# Designing a minibinder against TusB, one candidate at a time

The target was TusB, a sulfur relay protein from *Vibrio*; its family helps pass sulfur along for the modification of transfer RNA. The sequence used may be one domain of it.

Target sequence: MLHIIKTIDAIEDSLLFSHLDDQFILVEDAVYGLISQKVLNGPIKDHLDHCYALAQDVQARGLDVQSIFKSQLVDFDAFVGLTEMHIQTMTWE

Starting binder, 88 residues: GRAAYSEEEVKELARERLDGDELRFMRFYSDGEEMYAVAARAGDTYRALAAAGDELVIFEEESLPEVLRRVLAFALENIGPNQISVSR

Modelled complex:
């Protein structure tokens, strides 16, 4: 399942039902989670290697994410690809 | 099948019928089908309104994880490749 997360507050909610093969993409204001120590040290910590972020939303907010996460920034075409790789998606607001 | 209720209709119904706060809006998509749901805190419990096809249900549980499990189970039973709506 792909989880599309639109707010910081929804990050923890989405992780309540994650399975080992689930993937996550942060969009809109949820991308602020990538510069929040509280968020990065919380439940998402074990999922960071399969957690993506929409590059345009990071850029629009002027966020300077850590270099280790830069390979998980995706453009819109890659985001569409993620949605096509999964039979099921869940969007969290 | 597609949801009979629009996303905005589900959000309005949830604001009217859940009688709660801390609203959490969810959309579930599976194989060309969509479901919308809203969870809310209602005092000491959590409620969720979920809509799939023309079916509208309300769940109530003691915790957020429990009510979200009800929503997910409802979604998996009613839309996508795990749908059990074959002729019975």
């Amino acid at each position: 399942m792909l989880h599309i997360i639109k707010t910081i507050d929804a990050i923890e909610d989405s992780l309540l039902f994650s399975h080992l093969d689930d993937q996550f993409i942060l969009v809109e204001d949820a991308v602020y989670g990538l510069i929040s120590q509280k968020v990065l040290n919380g439940p998402i910590k074990d999922h960071l290697d399969h957690c993506y972020a929409l590059a345009q939303d990071v850029q629009a907010r002027g966020l300077d994410v850590q270099s280790i996460f830069k390979s998980q920034l995706v453009d819109f075409d890659a985001f569409v690809g993620l949605t096509e790789m999964h039979i099921q998606t869940m969007t969290w607001e | 099948g597609r949801a009979a209720y629009s996303e905005e209709e589900v959000k309005e119904l949830a604001r009217e019928r859940l009688d709660g706060d801390e609203l959490r809006f969810m959309r579930f998509y599976s194989d060309g089908e969509e479901m919308y749901a809203v969870a809310a805190r209602a005092g000491d419990t959590y409620r969720a309104l979920a809509a799939a096809g023309d079916e509208l249900v309300i769940f109530e549980e003691e915790s957020l994880p429990e009510v979200l499990r009800r929503v997910l189970a409802f979604a998996l039973e009613n839309i996508g490749p795990n749908q059990i709506s074959v002729s019975r």

Everything that follows, structures and outcomes alike, was computed; no binding was measured in an assay.

## The site and the starting interface

The target's site combined an exposed strand, Gln88 to Glu93, with helix residues Asp9, Ala10, Asp13, Leu16 and Phe17, and loop residues nearby. It was greasy in the middle (Phe17, Met90, Trp92) and acidic in places (Asp9, Asp13, Glu93).

The binder laid its first strand along the target's strand. Binder residues Phe25, Arg27 and Tyr29 made backbone-to-backbone hydrogen bonds with target Glu93, Thr91 and Thr89. Between them, binder Met26 covered target Met90 and Trp92, while binder Phe28 covered target Met1, Gln88 and Met90. Binder Arg24 formed a salt bridge with target Asp13, and binder Lys11 formed one with target Glu93. From the binder's second helix, Pro65 met target Leu16, and Leu68, Arg69 and Leu72 gathered around target Phe17.

This design was the first reference. Each candidate changed the reference of the moment, and a mutation was kept only if its candidate became the new reference.

## Arg24Lys + Phe28Ser + Pro65Phe + Leu68Trp

The first candidate carried four mutations, and its computed binding was about level with the reference, which stayed in place. The pose itself was different. Lys24 kept the salt bridge with target Asp13, while Ser28 lost all the contacts of Phe28. On the helix, Phe65 moved from target Leu16 to Phe17, Ser18 and His19, and Trp68 met target Phe17 and Met90. New aromatic contacts may have offset the loss at position 28.

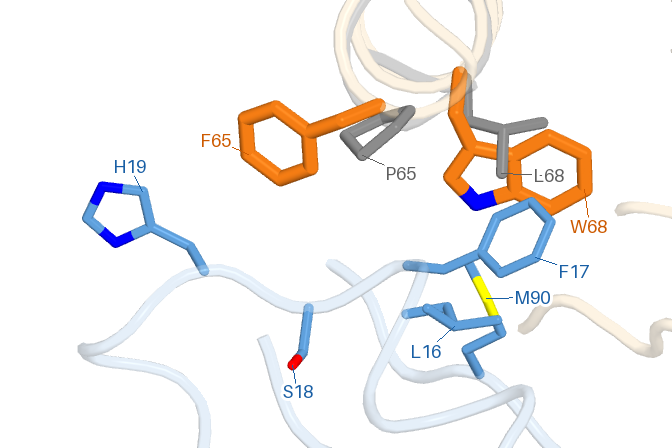
Leu68Trp and Pro65Phe, with the old binder side chains in gray, the new ones in orange and target residues Leu16, Phe17, Ser18, His19 and Met90 in blue. These views use one predicted model apiece and draw its polar contacts as dashes; the description keeps to bonds found in a majority of the models.

## Phe25Glu + Met26Ile + Pro65Met + Leu68Met

This candidate also came out roughly even in the calculation, so the reference did not change. The pose shifted. Glu25 lost the backbone pairing with target Glu93, Ile26 left target Met90 and Trp92 for Phe17, and Met65 only grazed target Leu15 and Leu16. Met68 stayed on target Phe17. The salt bridge from binder Lys11 to target Glu93 also disappeared, perhaps because Glu25 put another negative charge nearby, but binder Arg69 gained a hydrogen bond to the backbone of target Ser18.

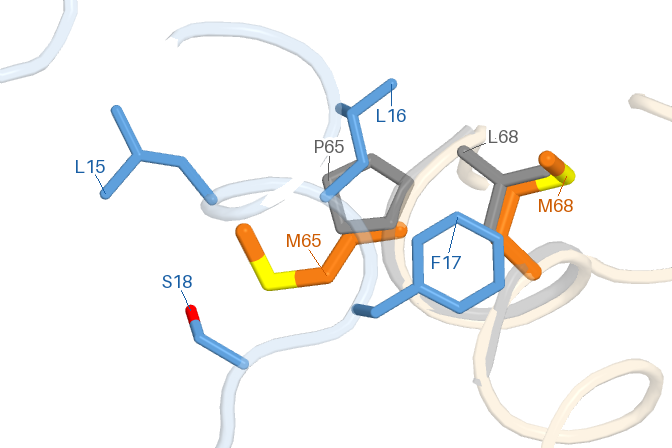
Leu68Met and Pro65Met, shown with target residues Leu15, Leu16, Phe17 and Ser18.

## Lys11Arg + Tyr29Glu + Leu72Met

With these three mutations the candidate was expected to be a stronger binder, and it became the new reference. Arg11 kept the salt bridge with target Glu93, as its positive charge would suggest. Glu29 kept the pairing with target Thr89, a bond made by the binder's backbone rather than its side chain. Met72 held target Phe17 and also reached Met1. That added greasy contact is a plausible contributor, though the three mutations were never separated.

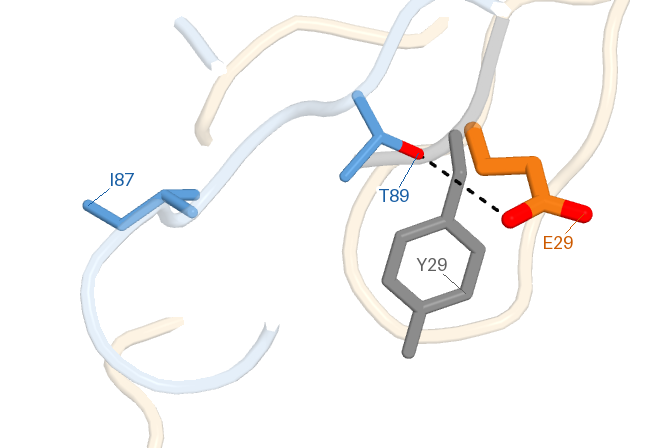
Tyr29Glu, shown with target residues Ile87 and Thr89.

## Asp21Glu + Phe28Lys

This pair was predicted to stabilize the complex by a large margin, and both mutations were carried forward. Position 21 touched nothing on the target before or after. Lys28 still packed on target Met1 and Met90, though it gave up Gln88. A likely reading is that lysine's long carbon chain can cover methionine while its charged end stays in water, but the contacts alone do not account for so large a gain.

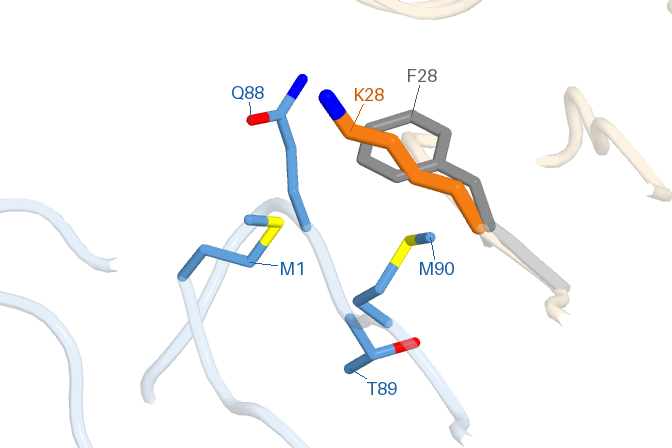
Phe28Lys, shown with target residues Met1, Gln88, Thr89 and Met90.

## Phe25Met + Lys28Asn

Computed binding went down sharply, and the reference held. Met25 lost both the backbone pairing and the packing that Phe25 had made with target Glu93. Asn28 no longer touched target Met1 or Met90, probably because its side chain is short and polar. The pose shifted too, with binder Arg69 trading target Phe17 for His19, so the blame cannot be divided between the two mutations.

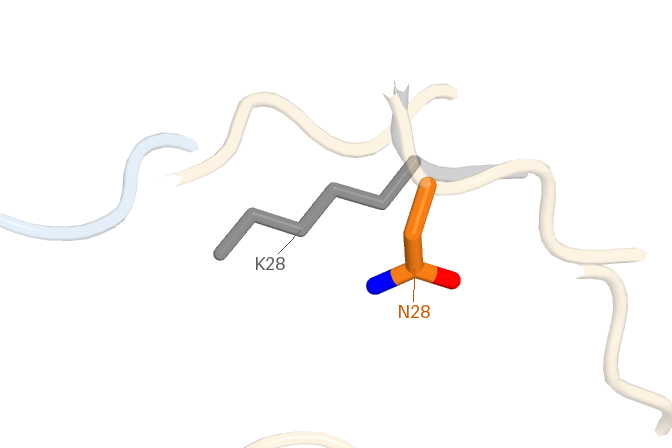
Lys28Asn, with no target residue close enough to be drawn.

## Leu23Ala + Met26Phe + Leu68Glu

The calculation strongly disfavored this candidate, and the reference was retained. The model gave no pose that could be trusted, so there were no new contacts to read. In the reference, binder Met26 covered target Met90 and Trp92, Leu68 sat against target Asp13 and Phe17, and Leu23 merely brushed Glu93. Glu68 would bring negative charge toward target Asp13, which is one likely source of trouble.

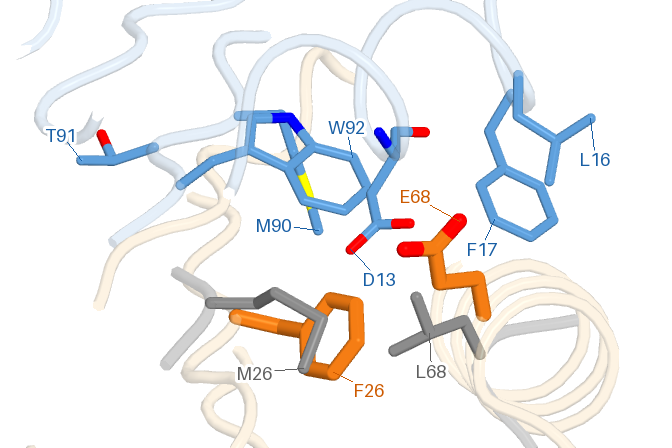
Leu68Glu and Met26Phe, shown with target residues Asp13, Leu16, Phe17, Met90, Thr91 and Trp92.

## Leu68His + Arg69Lys

This candidate was expected to be a much weaker binder and was set aside. His68 still reached target Phe17 and added Met90, but Lys69 lost Phe17 and only skimmed His19. The pose shifted, bringing binder Val86 onto target Met90. Histidine is more polar than leucine, so it may suit this greasy patch less well, although the change at 69 could matter as much.

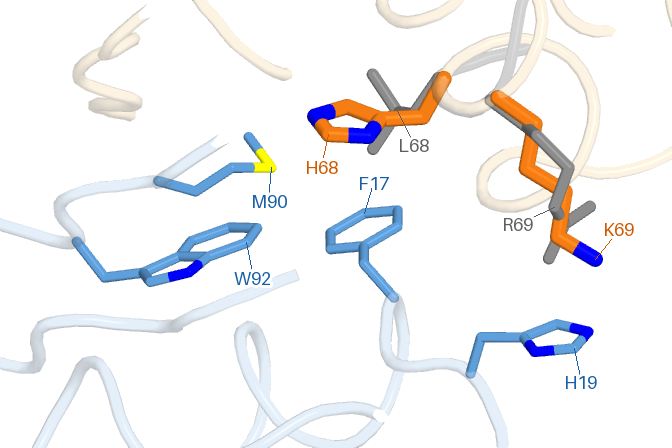
Leu68His and Arg69Lys, shown with target residues Phe17, His19, Met90 and Trp92.

## Arg11Phe + Met26Tyr + Glu29Arg

Here the mutations were predicted to destabilize the complex severely, and none was kept. Phe11 has no charge with which to answer target Glu93, and that salt bridge vanished. Tyr26 left target Met90 and Trp92, barely meeting Glu93, and Arg29 lost the backbone pairing with Thr89. As the pose shifted, even the unchanged binder Arg24 lost its salt bridge with target Asp13.

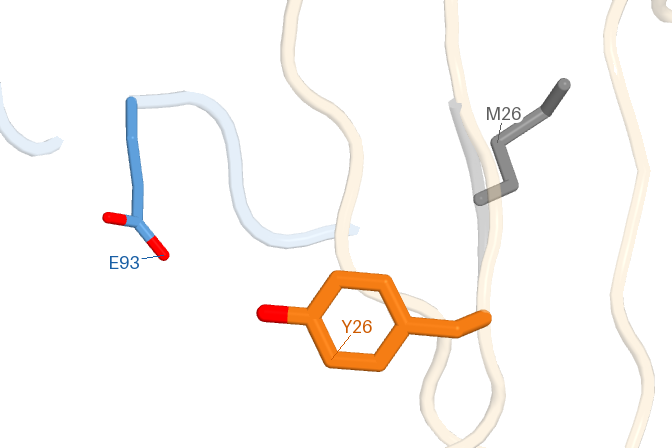
Met26Tyr, shown with target residue Glu93.

## Arg24Ser + Met72Leu

Affinity was expected to be greatly reduced, and the reference stood. By this stage, reference Arg24 did a great deal: a salt bridge with target Asp13, hydrogen bonds to the backbone of Asp9 and Glu93, and packing on Asp9, Ala10 and Trp92. Ser24 is short and uncharged, so it probably could not replace that network. Met72 had packed on target Phe17 and Met90. The variant had no reliable pose, so neither mutation can be judged alone.

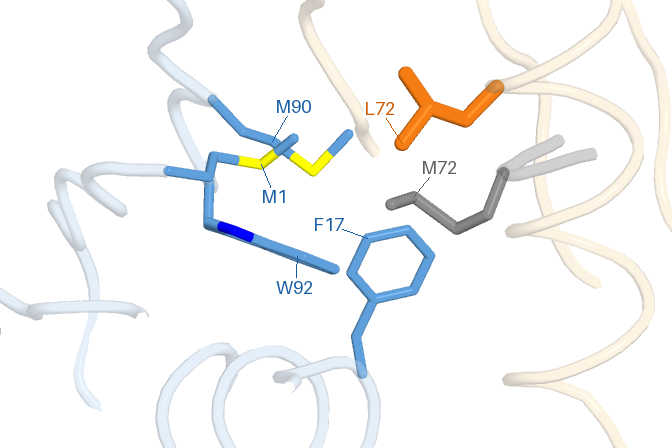
Met72Leu, shown with target residues Met1, Phe17, Met90 and Trp92.

## Met35Tyr + Arg69Leu

The calculation disfavored this pair heavily, and the reference remained. Yet Leu69 still packed on target Phe17, just as Arg69 had. Tyr35 lost a faint touch on target Met90, and binder Pro65 came away from Leu16. These small changes do not explain so large a drop.

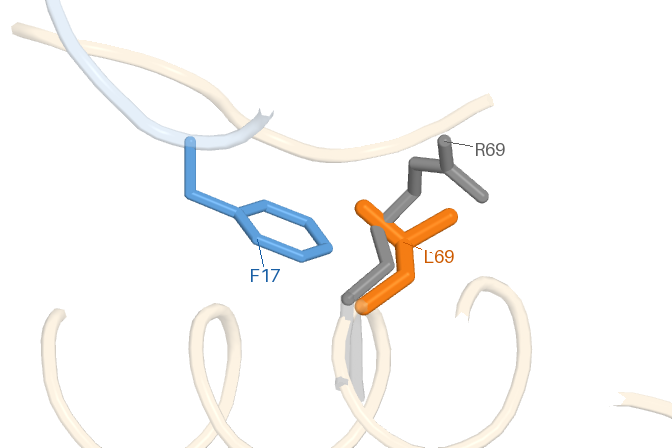
Arg69Leu, shown with target residue Phe17.

## Lys28Leu + Ser30Trp

Computed binding fell a long way, and both mutations were dropped. Leu28 kept target Met90 but lost Met1. Trp30 packed on target Ile87 and Gln88 but lost the hydrogen bond that Ser30 had made to Gln88. Nearby, binder Arg69 left target Phe17 and Met72 left Met90. The much larger tryptophan may have disturbed these neighbors, despite a new backbone pairing between binder Asp31 and target Ile87.

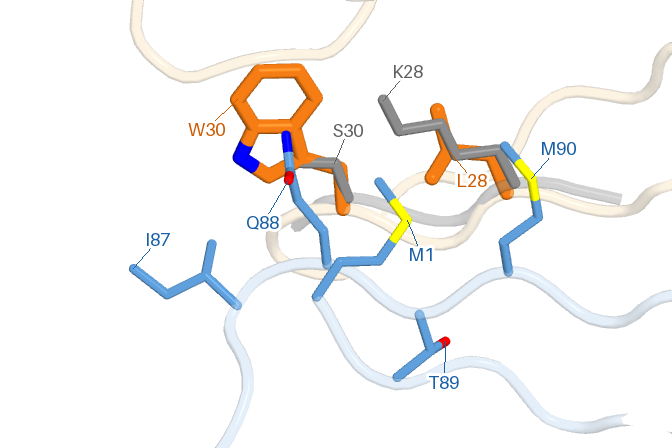
Lys28Leu and Ser30Trp, shown with target residues Met1, Ile87, Gln88, Thr89 and Met90.

## Arg24Leu + Arg69Phe

This double mutant was predicted to be a far weaker binder, leaving the reference unchanged. Leu24 held on to target Trp92 only. With no charge, it could not keep the salt bridge with target Asp13, a likely part of the loss. Phe69 moved from target Phe17 to His19, and its share remains unknown.

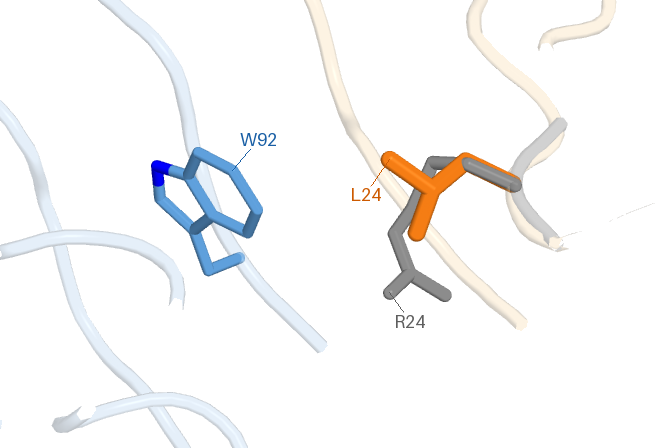
Arg24Leu, shown with target residue Trp92.

## Arg24Glu + Arg69Tyr

Again the complex was predicted to be strongly destabilized, and the reference was kept. No dependable pose emerged. Glu24 would reverse the charge beside target Asp9, Asp13 and Glu93, so repulsion is a reasonable inference. Tyr69 replaced an arginine that had packed on target Phe17, and its effect was not isolated.

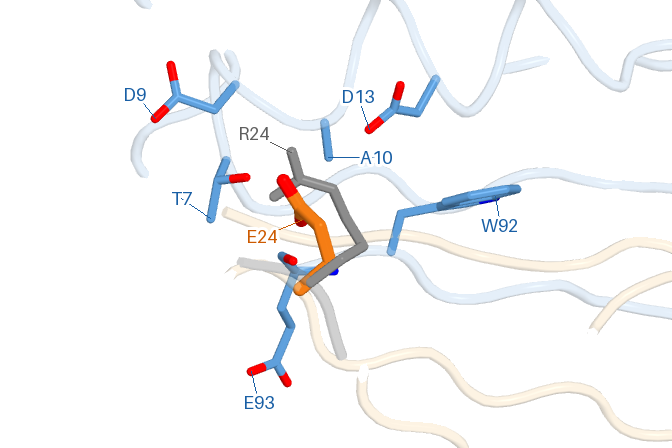
Arg24Glu, shown with target residues Thr7, Asp9, Ala10, Asp13, Trp92 and Glu93.

## Leu64Glu + Ala75Gly + Leu76Glu + Gln83Gly

This candidate was favored by the calculation and became the new reference, with all four mutations carried forward. The contacts do not explain why. Glu64 sat near target Asp13, a pairing of like charges that should not help by itself. Glu76 just reached target His19, and the two glycines touched nothing on the target. Binder Arg24 added packing on target Glu93, a modest change.

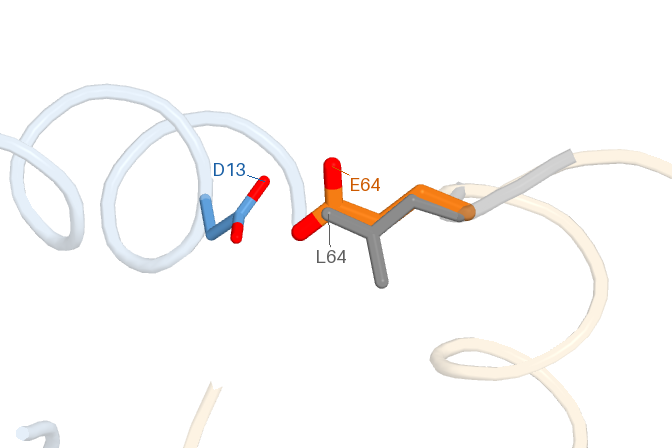
Leu64Glu, shown with target residue Asp13.

## Glu22Pro + Tyr46Phe

Computed binding hardly moved, so the reference stayed. Neither position contacted the target before or after mutation, which fits the flat result.

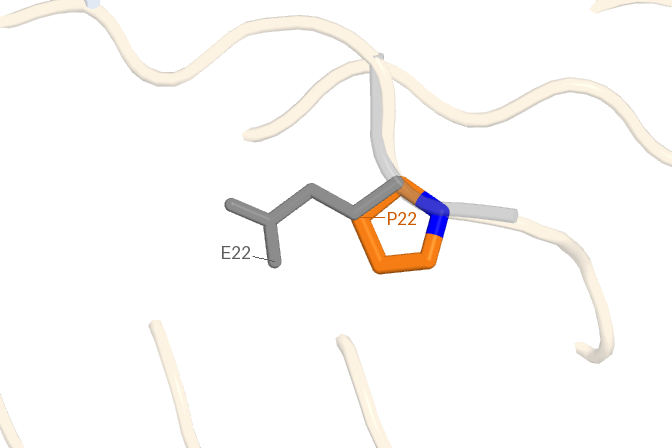
Glu22Pro, with no target residue close enough to be drawn.

## Arg24Gln + Arg27Tyr

The last candidate was expected to bind much more weakly, and it was not adopted. Gln24 kept a hydrogen bond to target Asp13 but, being uncharged, lost the salt bridge, along with its other contacts. Tyr27 lost the backbone pairing with target Thr91. The pose was different, so the two effects cannot be separated.

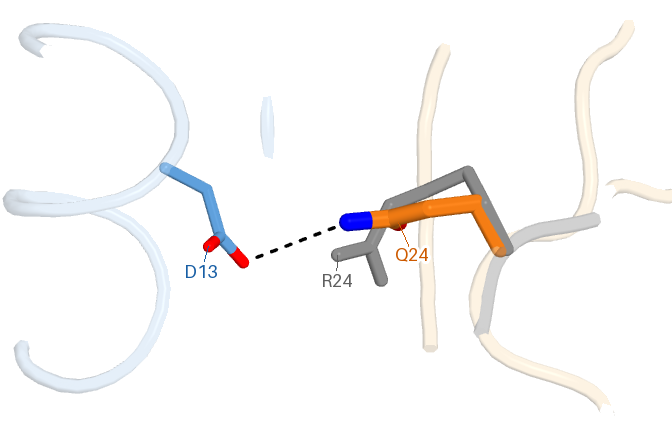
Arg24Gln, shown with target residue Asp13.

## The final design

The overall best was therefore the reference set by the Leu64Glu candidate. It carried Lys11Arg, Asp21Glu, Phe28Lys, Tyr29Glu, Leu64Glu, Leu72Met, Ala75Gly, Leu76Glu and Gln83Gly, and was predicted to bind far more strongly than the starting design.

Final sequence: GRAAYSEEEVRELARERLDGEELRFMRKESDGEEMYAVAARAGDTYRALAAAGDELVIFEEESEPEVLRRVMAFGEENIGPNGISVSR

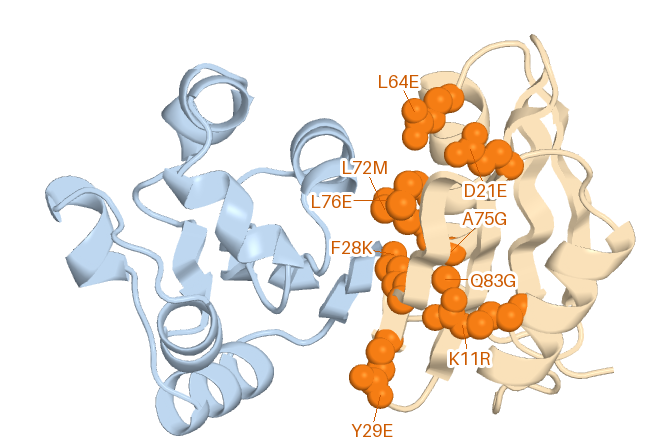
The whole final complex, with the target in pale blue, the binder in pale orange and the side chains that differ from the start as orange spheres.

## What this target wants from a binder

The predictions favor a binder strand paired along target residues 89 to 93, with positive charge at its acidic edges and greasy side chains over its middle.

Position 24 gave the most consistent lesson. Arginine reached target Asp9, Asp13, Trp92 and Glu93 together, and lysine kept the salt bridge in a candidate that held level. Serine, leucine, glutamate and glutamine all appeared in candidates that fell sharply, though always with a partner mutation. At position 11, a positive charge facing target Glu93 looks preferable to phenylalanine.

At position 26, methionine suited target Met90 and Trp92. Isoleucine appeared in a candidate that held level, while phenylalanine and tyrosine appeared in ones that fell. Position 28 seems to want a long chain with a charged end: lysine came with a large gain, asparagine and leucine with losses. Serine there held level, but only in the starting background and a different pose.

On the second helix, position 68 favors a greasy side chain against target Phe17; leucine, methionine and tryptophan fared better than glutamate or histidine. Arginine is the safest choice at 69, since every replacement came with a large predicted loss, but none was tested alone. Methionine at 72 is promising on the same terms.

Along the strand, backbone pairing at 25, 27 and 29 is worth protecting. Losing it usually accompanied a large predicted loss, though the Phe25Glu candidate held level. The main things to avoid are negative charge at 24 and polar replacements at 68. The benefit of the changes at 64, 75, 76 and 83 remains a computed result without a clear cause.